# Editing an antibody Fv against a YdeI/OmpD-associated family protein

The target is a YdeI/OmpD-associated family protein from an unclassified Chryseobacterium.

Target sequence: GVTLKKAAPTKTEIAVPDEFQNVLDLNKKALDIFQNASPSFRKEYINWIMEAKTETTRNKRMEQAIEWISEGKGRNWKYEKKK

Starting Fv, with VH and VL each numbered sequentially: VH: EVKLHQSGAELVNPGASVKISCKAPGYGYISGPIEWVKQRPGHGLEWIGEIYTSSGKTNYNEKFKDKATFTADTSSNTAYMQLSSLTSDDSAVYYCAKSAPAYWGQGTTVTVSS VL: DIELTQSPSSMYASLGERVTITCKASQDISKFLNWFQQKPGKSPKTLIYHASKLFDGVPSRFSGSGSGQDYSLIISSLEFEDMGIYYCLQYYDLPWTFGGGTKLELK

A model of the two together, with the target as the first chain:
């Protein structure tokens, strides 16, 4: 079989917060896409979630992240349609 | 404590339809699609399908694709399952749940009279 | 469809006993497996998600383990309130499927 390149993360890769990892572990489609995505894709979502100043905002961002990731959409997907 | 709230029990005639509602709590406390599950004695738990309430995207278990129809109202954070052409085999407790499923509603009993 | 075979289908156990319930998948499901408890007349309650992670509010006497096709739910010391039916669920590939259940009764 084919072995994917998902080796140990590089030194520049940002760690997934436990709270978001737990949410991903409940959402296999999003988890698979997130894990196989580029480091910048993952970093943009993690930063967006961690920038939330309230728990309510953070939870909304995690919910929205799961939906968009499940569809293969990056954090700024609506600005990426150029082709 | 996060709980999903479902509509009440239904007693219906064969051939009729019913629509079960499932209201998630307010913003941001649980994520993922709304899952629908059937339970009756002798058949265990069966996954009917799921709906992503923001986009409206659905996935149906092939077994139920001609029986169940999912819709959602994003403004009220409510998902719906319509069961059509009811027979006695449709008498069951129906659950909604969120994520894979991990957060469960209280169940809605549907009884199809004979 | 991925089949989940639970063992045993029913059992009696004594208070304080270590109880193990198993769930075998028909293929590798890579830890995408949850465990639920259901008491008569109640909705299922999630105990364990992703094979081994304890769900919020669940007593630490519950644990899960496994990988590949073979998964276990363990109750380290049985309490009276642990009576009920236990189910596993796989969410590796659609359609999601449940095990047949394990009924746990006090001896």
């Amino acid at each position: 079989g084919v072995t994917l390149k998902k080796a140990a993360p590089t030194k520049t890769e940002i760690a997934v917060p436990d709270e978001f990892q737990n949410v991903l572990d409940l959402n296999k489609k999003a988890l698979d896409i997130f894990q196989n995505a580029s480091p910048s894709f993952r970093k943009e979502y993690i930063n967006w979630i961690m920038e939330a100043k309230t728990e309510t905002t953070r939870n909304k961002r995690m919910e929205q992240a799961i939906e968009w990731i499940s569809e293969g959409k990056g954090r700024n997907w609506k600005y990426e349609k150029k082709k | 404590e996060v709980k999903l709230h479902q509509s009440g029990a239904e007693l219906v005639n064969p051939g009729a339809s019913v629509k079960i509602s499932c209201k998630a709590p307010g913003y941001g406390y649980i994520s993922g699609p709304i899952e629908w599950v059937k339970q009756r004695p002798g058949h265990g738990l069966e996954w009917i399908g799921e709906i992503y309430t923001s986009s409206g995207k659905t996935n149906y278990n092939e077994k139920f694709k001609d029986k169940a129809t999912f819709t959602a109202d994003t403004s009220s954070n409510t998902a719906y399952m319509q069961l059509s052409s009811l027979t006695s085999d449709d008498s069951a407790v129906y659950y909604c749940a969120k994520s894979a499923p991990a957060y469960w509603g209280q169940g809605t009993t549907v009884t199809v009279s004979s | 469809d991925i089949e989940l075979t639970q063992s045993p289908s029913s059992m009696y156990a004594s208070l304080g006993e270590r109880v193990t319930i198993t769930c075998k998948a028909s293929q590798d499901i890579s830890k995408f497996l949850n465990w639920f408890q259901q008491k008569p007349g109640k909705s299922p309650k999630t105990l364990i998600y992703h094979a081994s992670k304890l769900f919020d509010g669940v007593p630490s006497r519950f644990s899960g383990s496994g990988s590949g096709q073979d998964y276990s739910l363990i109750i380290s010391s049985l309490e009276f309130e642990d009576m009920g039916i236990y189910y596993c669920l796989q969410y590796y590939d659609l359609p999601w499927t449940f095990g047949g259940g394990t009924k746990l009764e006090l001896k």

All structures and effects on binding here are computed, not measured, and reflect how a structure prediction model judges the interface.

## VL lysine 53 to asparagine and VL tyrosine 91 to arginine

VL Lys53, in CDR-L2, forms a salt bridge with target Asp25 and a hydrogen bond with target Asn22. VL Tyr91, in CDR-L3, hydrogen-bonds to the target's Asp25 backbone and rests against its Leu26 and Lys28.

With asparagine and arginine in their places, the variant is predicted to bind far more weakly, so the starting design remains the parent. No reliable pose emerges. Both edits may disturb the hold on target Asp25, but their effects cannot be separated.

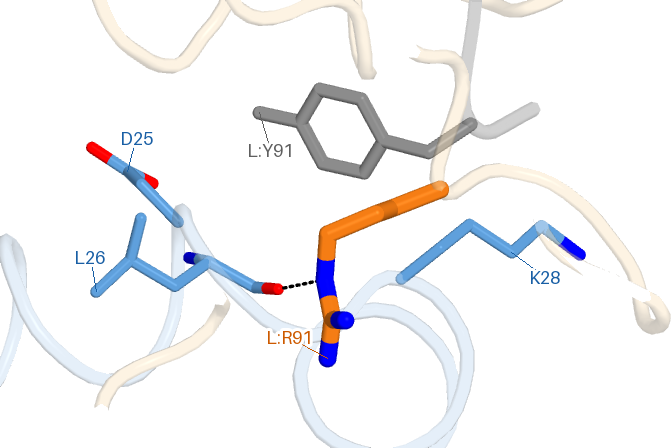
VL tyrosine 91 to arginine, with the old side chain gray, the new one orange, and target Asp25, Leu26 and Lys28 blue. Throughout, dashed lines are the polar contacts of just the one model drawn; some don't hold up in repeat predictions, and the text doesn't count them.

## VH alanine 102 to proline and VL histidine 50 to glutamine

VH Ala102, in CDR-H3, touches target Leu26, while VL His50, in CDR-L2, lies against target Asp25.

This pair of edits ranks far worse and is discarded. The complex is too uncertain to read, though proline could distort CDR-H3 and glutamine could fit less well than the histidine ring.

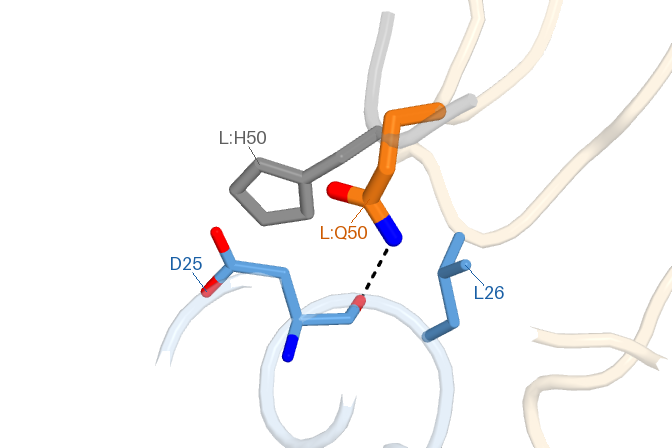
VL histidine 50 to glutamine, beside target Asp25 and Leu26.

## VH serine 31 to asparagine

In CDR-H1, VH Ser31 contacts the helical target residues Glu63 and Ile66.

Asparagine ranks about the same, and the parent stays. VH Asn31 hydrogen-bonds to the backbone of target Glu63 and, through its own backbone, to target Asn27. VH Gly28 loses its bond to target Glu63, which may cancel the gain.

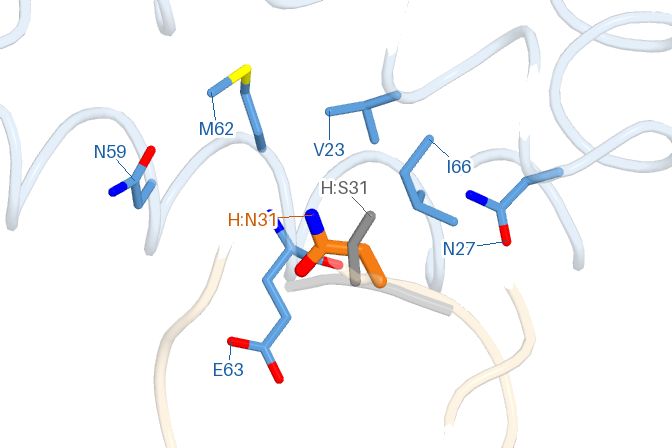
VH serine 31 to asparagine, with target Asn27, Glu63 and Ile66.

## VH glycine 28 to leucine

VH Gly28, also in CDR-H1, uses its backbone to hydrogen-bond with target Asn59 and Glu63.

Predicted binding is essentially unchanged, and the edit is not kept. Leucine trades those bonds for packing against target Glu63, while VH Tyr27 and Ser31 lose their packing on target Lys60 and Glu63, respectively. The added bulk seems only to redistribute contacts.

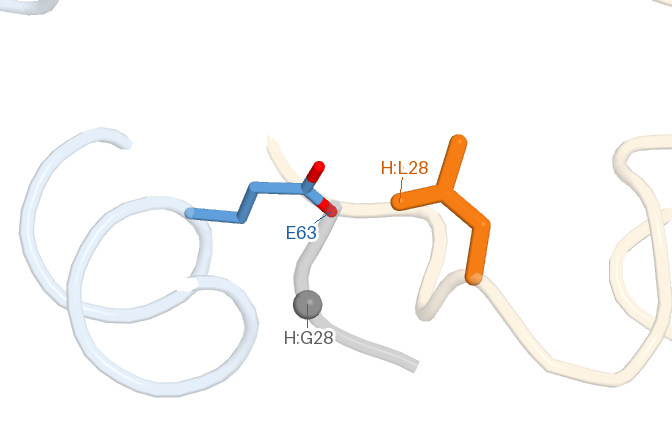
VH glycine 28 to leucine, next to target Glu63.

## VH serine 31 to histidine and VH serine 54 to tyrosine

Rings replace two serines: VH Ser31, against target Glu63 and Ile66, and VH Ser54 in CDR-H2, hydrogen-bonded to target Glu67.

The variant ranks level with the parent and is set aside. VH His31 reaches target Val23, Met62 and Glu63 and bonds to the target's Asn59 backbone. VH Tyr54 bonds to target Glu63 and Glu67, but VH Gly28 again loses its bond to the former. The extra contacts do not add up to a better interface.

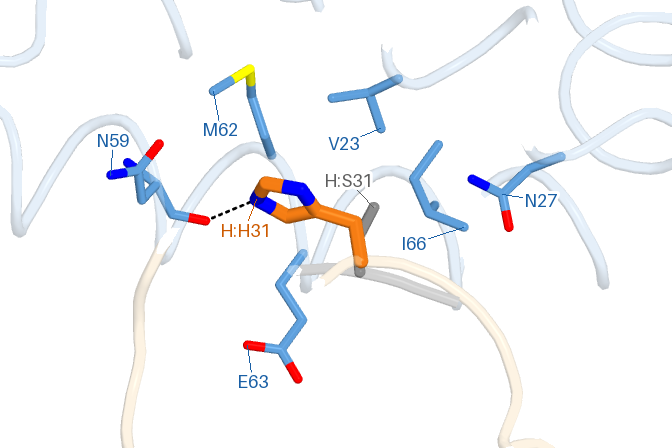
VH serine 31 to histidine, among target Val23, Asn59, Met62 and Glu63.

## VH tyrosine 29 to phenylalanine and VH serine 31 to glycine

These CDR-H1 edits remove the hydroxyl of VH Tyr29, which grazes target Asn59, and the side chain of VH Ser31, which meets target Glu63 and Ile66.

The variant is predicted to bind more tightly and becomes the parent. VH Phe29 makes no consistent contact and VH Gly31 only faint ones, but VH Ile30 between them now settles against target Val23 and Leu26. One or both edits probably let the loop bring isoleucine onto this hydrophobic patch.

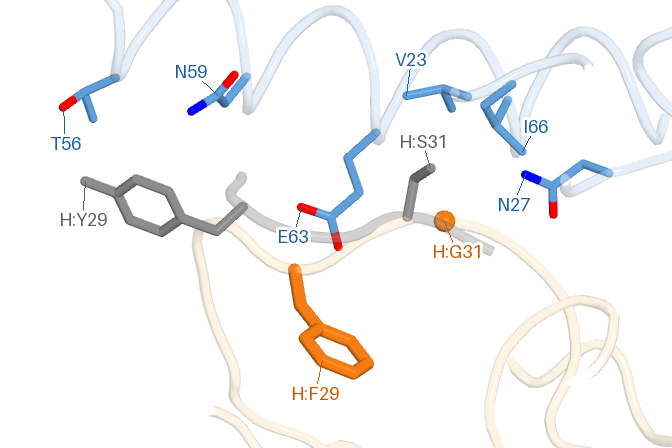
VH tyrosine 29 to phenylalanine and serine 31 to glycine, with target Val23, Asn59, Glu63 and Ile66.

## VH serine 99 to tyrosine and VL tyrosine 49 to histidine

VH Ser99, in CDR-H3, brushes target Leu26 and Asn27. The framework residue VL Tyr49 lies across target Asn22, Asp25 and Leu26.

Changing both ranks far worse, leaving the parent in place. With no dependable pose, either crowding by the new tyrosine or loss of the old one could be responsible.

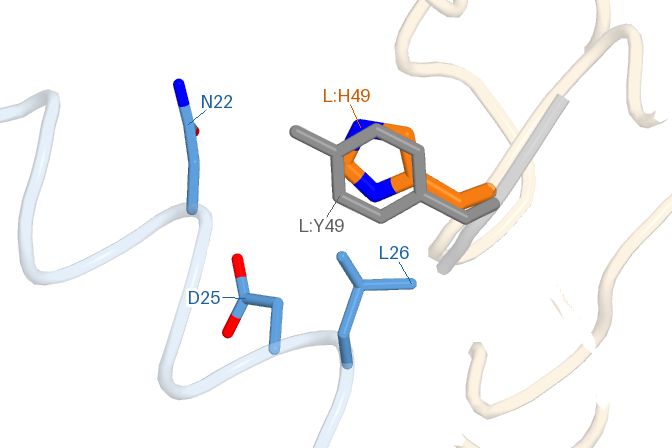
VL tyrosine 49 to histidine, overlaid on the parent's pose with target Asn22, Asp25 and Leu26.

## VL tyrosine 49 to histidine

This variant changes only VL Tyr49, the ring covering target Asn22, Asp25 and Leu26.

It is predicted to bind far more weakly and is dropped. Histidine still meets target Asn22 and Leu26 but no longer Asp25. VL Lys53 also loses its bond to target Asn22, and VH Ile30 leaves target Leu26. The larger tyrosine apparently steadies a patch shared by both chains, and its loss could alone explain the preceding result.

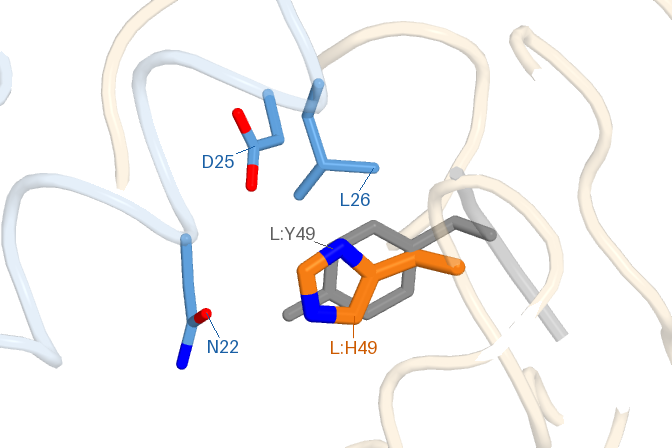
VL tyrosine 49 to histidine, facing target Asn22, Asp25 and Leu26.

## VH serine 54 to aspartate

In this parent, VH Ser54 only skims target Glu67 and Glu71.

Aspartate ranks worse, so serine stays. VH Asp54 hydrogen-bonds to target Gln64 and, through its backbone, to target Glu67, but it also brings a negative charge close to that glutamate. Repulsion likely outweighs the new bonds.

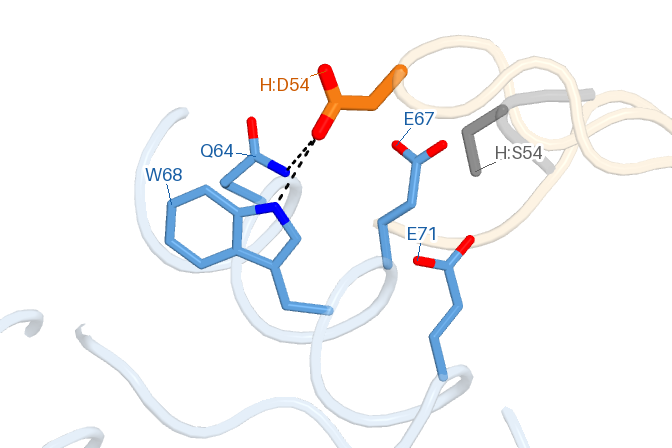
VH serine 54 to aspartate, near target Gln64, Glu67 and Glu71.

## VH proline 33 to tyrosine

VH Pro33, in CDR-H1, makes only glancing contact with Asn27 in a target loop.

Tyrosine here is predicted to bind far more weakly and is rejected. No trustworthy pose is available to explain why. Proline may shape CDR-H1, or the site may lack room for an aromatic ring.

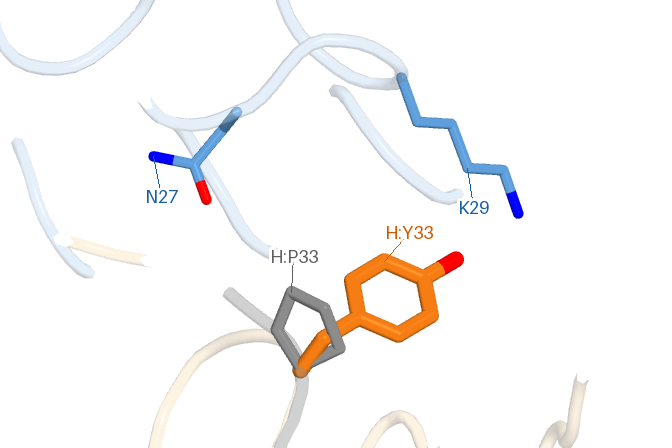
VH proline 33 to tyrosine, overlaid on the parent's pose with target Asn27 and Lys29.

## VH glycine 32 to glutamate

The neighboring VH Gly32 lightly touches target Asn27 and Ile66.

The glutamate variant ranks far worse, and glycine is retained. The binding geometry is unresolved, but a side chain here plausibly crowds the interface, and an acidic one may also be repelled by target Glu63 and Glu67.

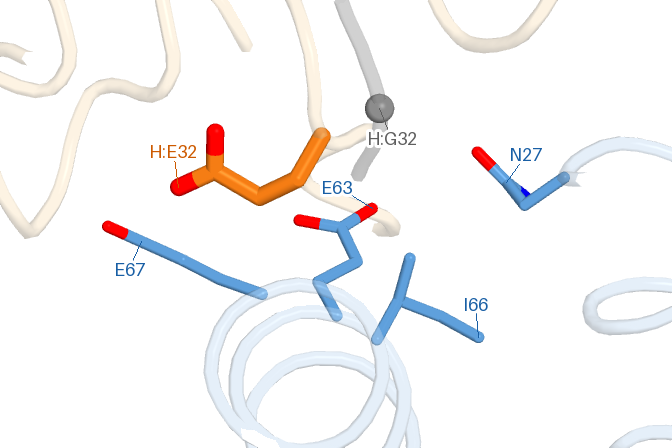
VH glycine 32 to glutamate, with target Asn27, Glu63, Ile66 and Glu67.

## VH isoleucine 30 to lysine and VL phenylalanine 32 to lysine

VH Ile30 sits on target Val23 and Leu26, and VL Phe32, in CDR-L1, on target Lys28 and Leu31.

With two lysines, the Fv is predicted to bind far more weakly, and the parent stands. It finds no convincing pose. Burying charge in either nonpolar contact is probably costly, and target Lys28 may also repel VL Lys32.

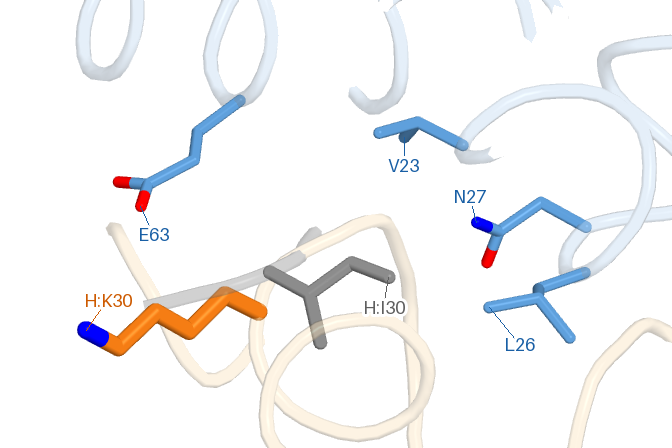
VH isoleucine 30 to lysine, beside target Val23 and Leu26.

## VH tyrosine 27 to valine and VL tyrosine 92 to lysine

VH Tyr27, in CDR-H1, has no lasting target contact in this parent. VL Tyr92, in CDR-L3, leans on target Lys28 and hydrogen-bonds to it through the VL backbone.

The variant ranks better, and both edits are carried forward. VH Val27 contacts target Lys60, while VL Lys92 keeps the backbone bond but gives up the packing. The compact valine may fit more easily, although neither edit is tested alone.

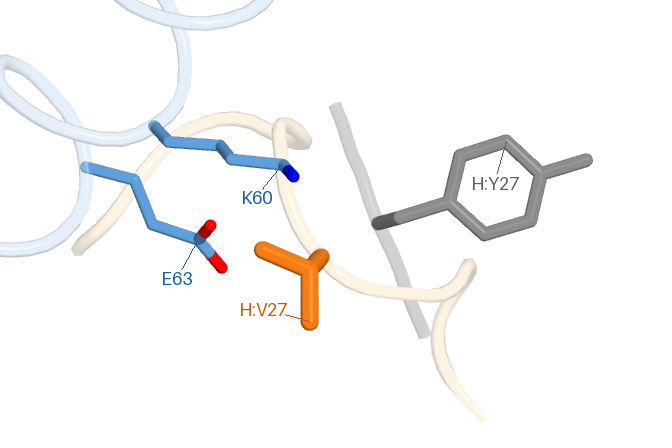
VH tyrosine 27 to valine, with target Lys60 and Glu63.

## VH glycine 26 to methionine and VH glycine 32 to arginine

Two CDR-H1 glycines receive long side chains. VH Gly26 just reaches target Glu63, and the backbone of VH Gly32 now hydrogen-bonds to target Glu67.

The result ranks far worse and is not kept. It cannot be placed reliably on the target. Since opposite charges at VH position 32 both accompany a large drop, size or backbone shape may be the problem, though methionine could contribute.

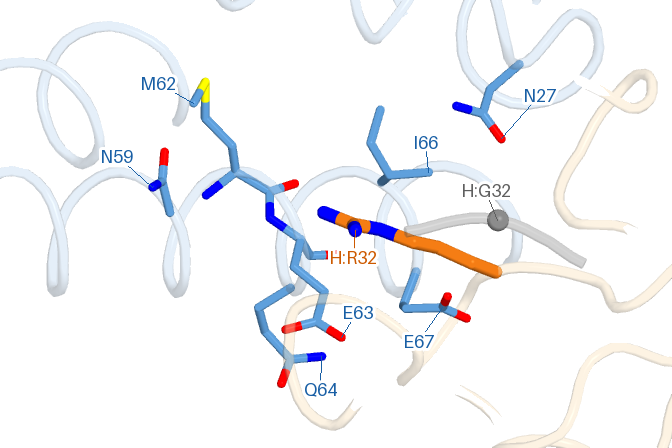
VH glycine 32 to arginine, overlaid on the parent's pose with target Glu63, Ile66 and Glu67.

## VH glycine 31 to arginine and VL tyrosine 49 to tryptophan

The backbone of VH Gly31 bonds to target Asn27, while VL Tyr49 still covers target Asn22, Asp25 and Leu26.

Enlarging both gives a variant predicted to bind far more weakly, with no settled pose, and the parent is unchanged. VH position 31 accepted histidine earlier, so bulk there is not always harmful. Arginine's length or charge, or tryptophan's wider ring, may be at fault.

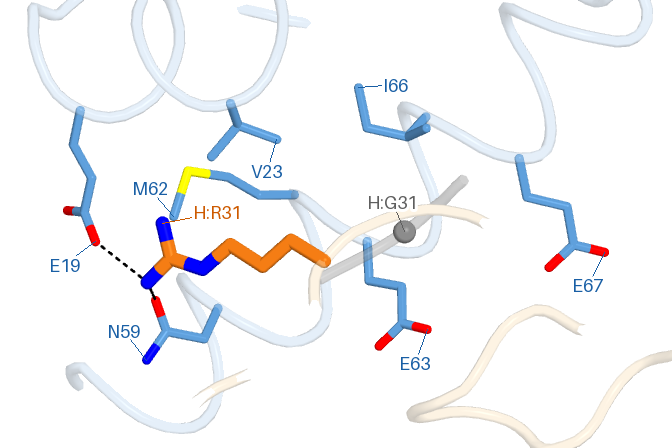
VH glycine 31 to arginine, among target Val23, Met62, Glu63 and Ile66.

## VL histidine 50 to arginine

VL His50 touches target Asp25 without forming a salt bridge.

The arginine variant is predicted to bind more tightly and becomes the parent. VL Arg50 keeps the contact and adds a salt bridge to that aspartate. Histidine is mostly uncharged at neutral pH, so arginine's positive charge is the likely source of the gain.

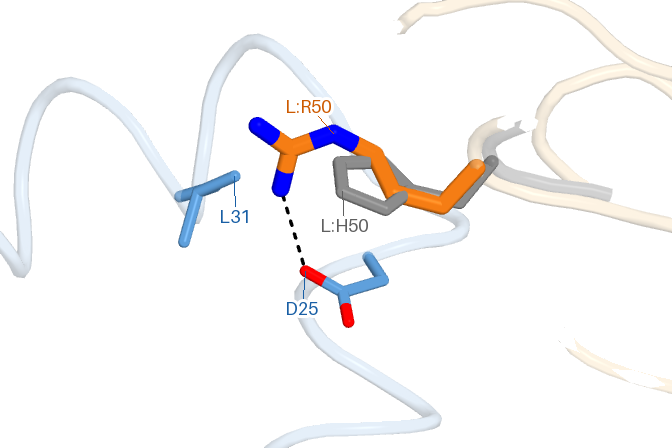
VL histidine 50 to arginine, with target Asp25 and Leu31.

## VH glycine 32 to leucine and VL arginine 50 to lysine

VH Gly32 bonds through its backbone to target Glu67, and VL Arg50 pairs with target Asp25.

Together the edits rank far worse, and neither is adopted. VL Lys50 preserves the salt bridge. VH Leu32 meets target Ile66 but loses the backbone bond, while VH Val27 leaves target Lys60 and VH Ile30 leaves target Val23 and Leu26. Despite some new contacts elsewhere, this suggests that leucine displaces CDR-H1, though a cost from lysine cannot be excluded.

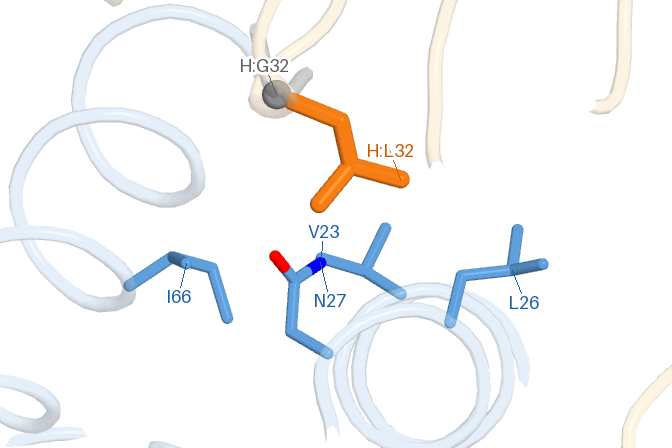
VH glycine 32 to leucine, near target Val23, Leu26 and Ile66.

## The final design and what the target wants

The best design carries VH tyrosine 27 to valine, tyrosine 29 to phenylalanine and serine 31 to glycine, with VL histidine 50 to arginine and tyrosine 92 to lysine. It ranks far better than the start, and its interface is predicted with confidence.

Final Fv: VH: EVKLHQSGAELVNPGASVKISCKAPGVGFIGGPIEWVKQRPGHGLEWIGEIYTSSGKTNYNEKFKDKATFTADTSSNTAYMQLSSLTSDDSAVYYCAKSAPAYWGQGTTVTVSS VL: DIELTQSPSSMYASLGERVTITCKASQDISKFLNWFQQKPGKSPKTLIYRASKLFDGVPSRFSGSGSGQDYSLIISSLEFEDMGIYYCLQYKDLPWTFGGGTKLELK

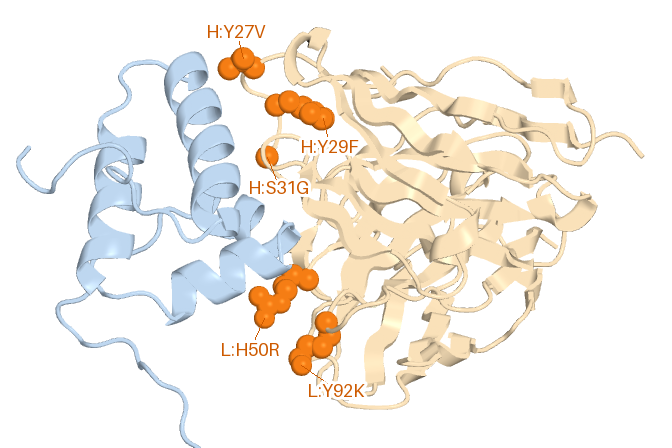
The whole final complex, with the target pale blue, the Fv pale orange and the changed side chains as orange spheres.

The predictions favor a binder that surrounds target Asp25 with positive side chains, here VL Arg50 and Lys53, and keeps tyrosine at VL position 49 across target Asn22, Asp25 and Leu26. They favor nonpolar cover for target Val23 and Leu26 from VH Ile30, with small CDR-H3 residues closing around the leucine. The rings of VL Phe32 and Tyr91 flank target Lys28, while VL position 92 bonds to it through the backbone and need not be aromatic.

In CDR-H1, the favored arrangement is compact: VH Val27 against target Lys60, then Gly31 and Gly32 of VH offering backbone bonds to target Asn27 and Glu67, followed by VH Pro33. A neutral hydrogen-bonding residue at VH position 54 suits target Glu67 and Glu71.

The predictions disfavor an acid beside those glutamates, histidine at VL position 49, tyrosine at VH position 33 and large side chains at VH position 32. On the evidence of paired edits only, they also argue against placing charge in the nonpolar contacts.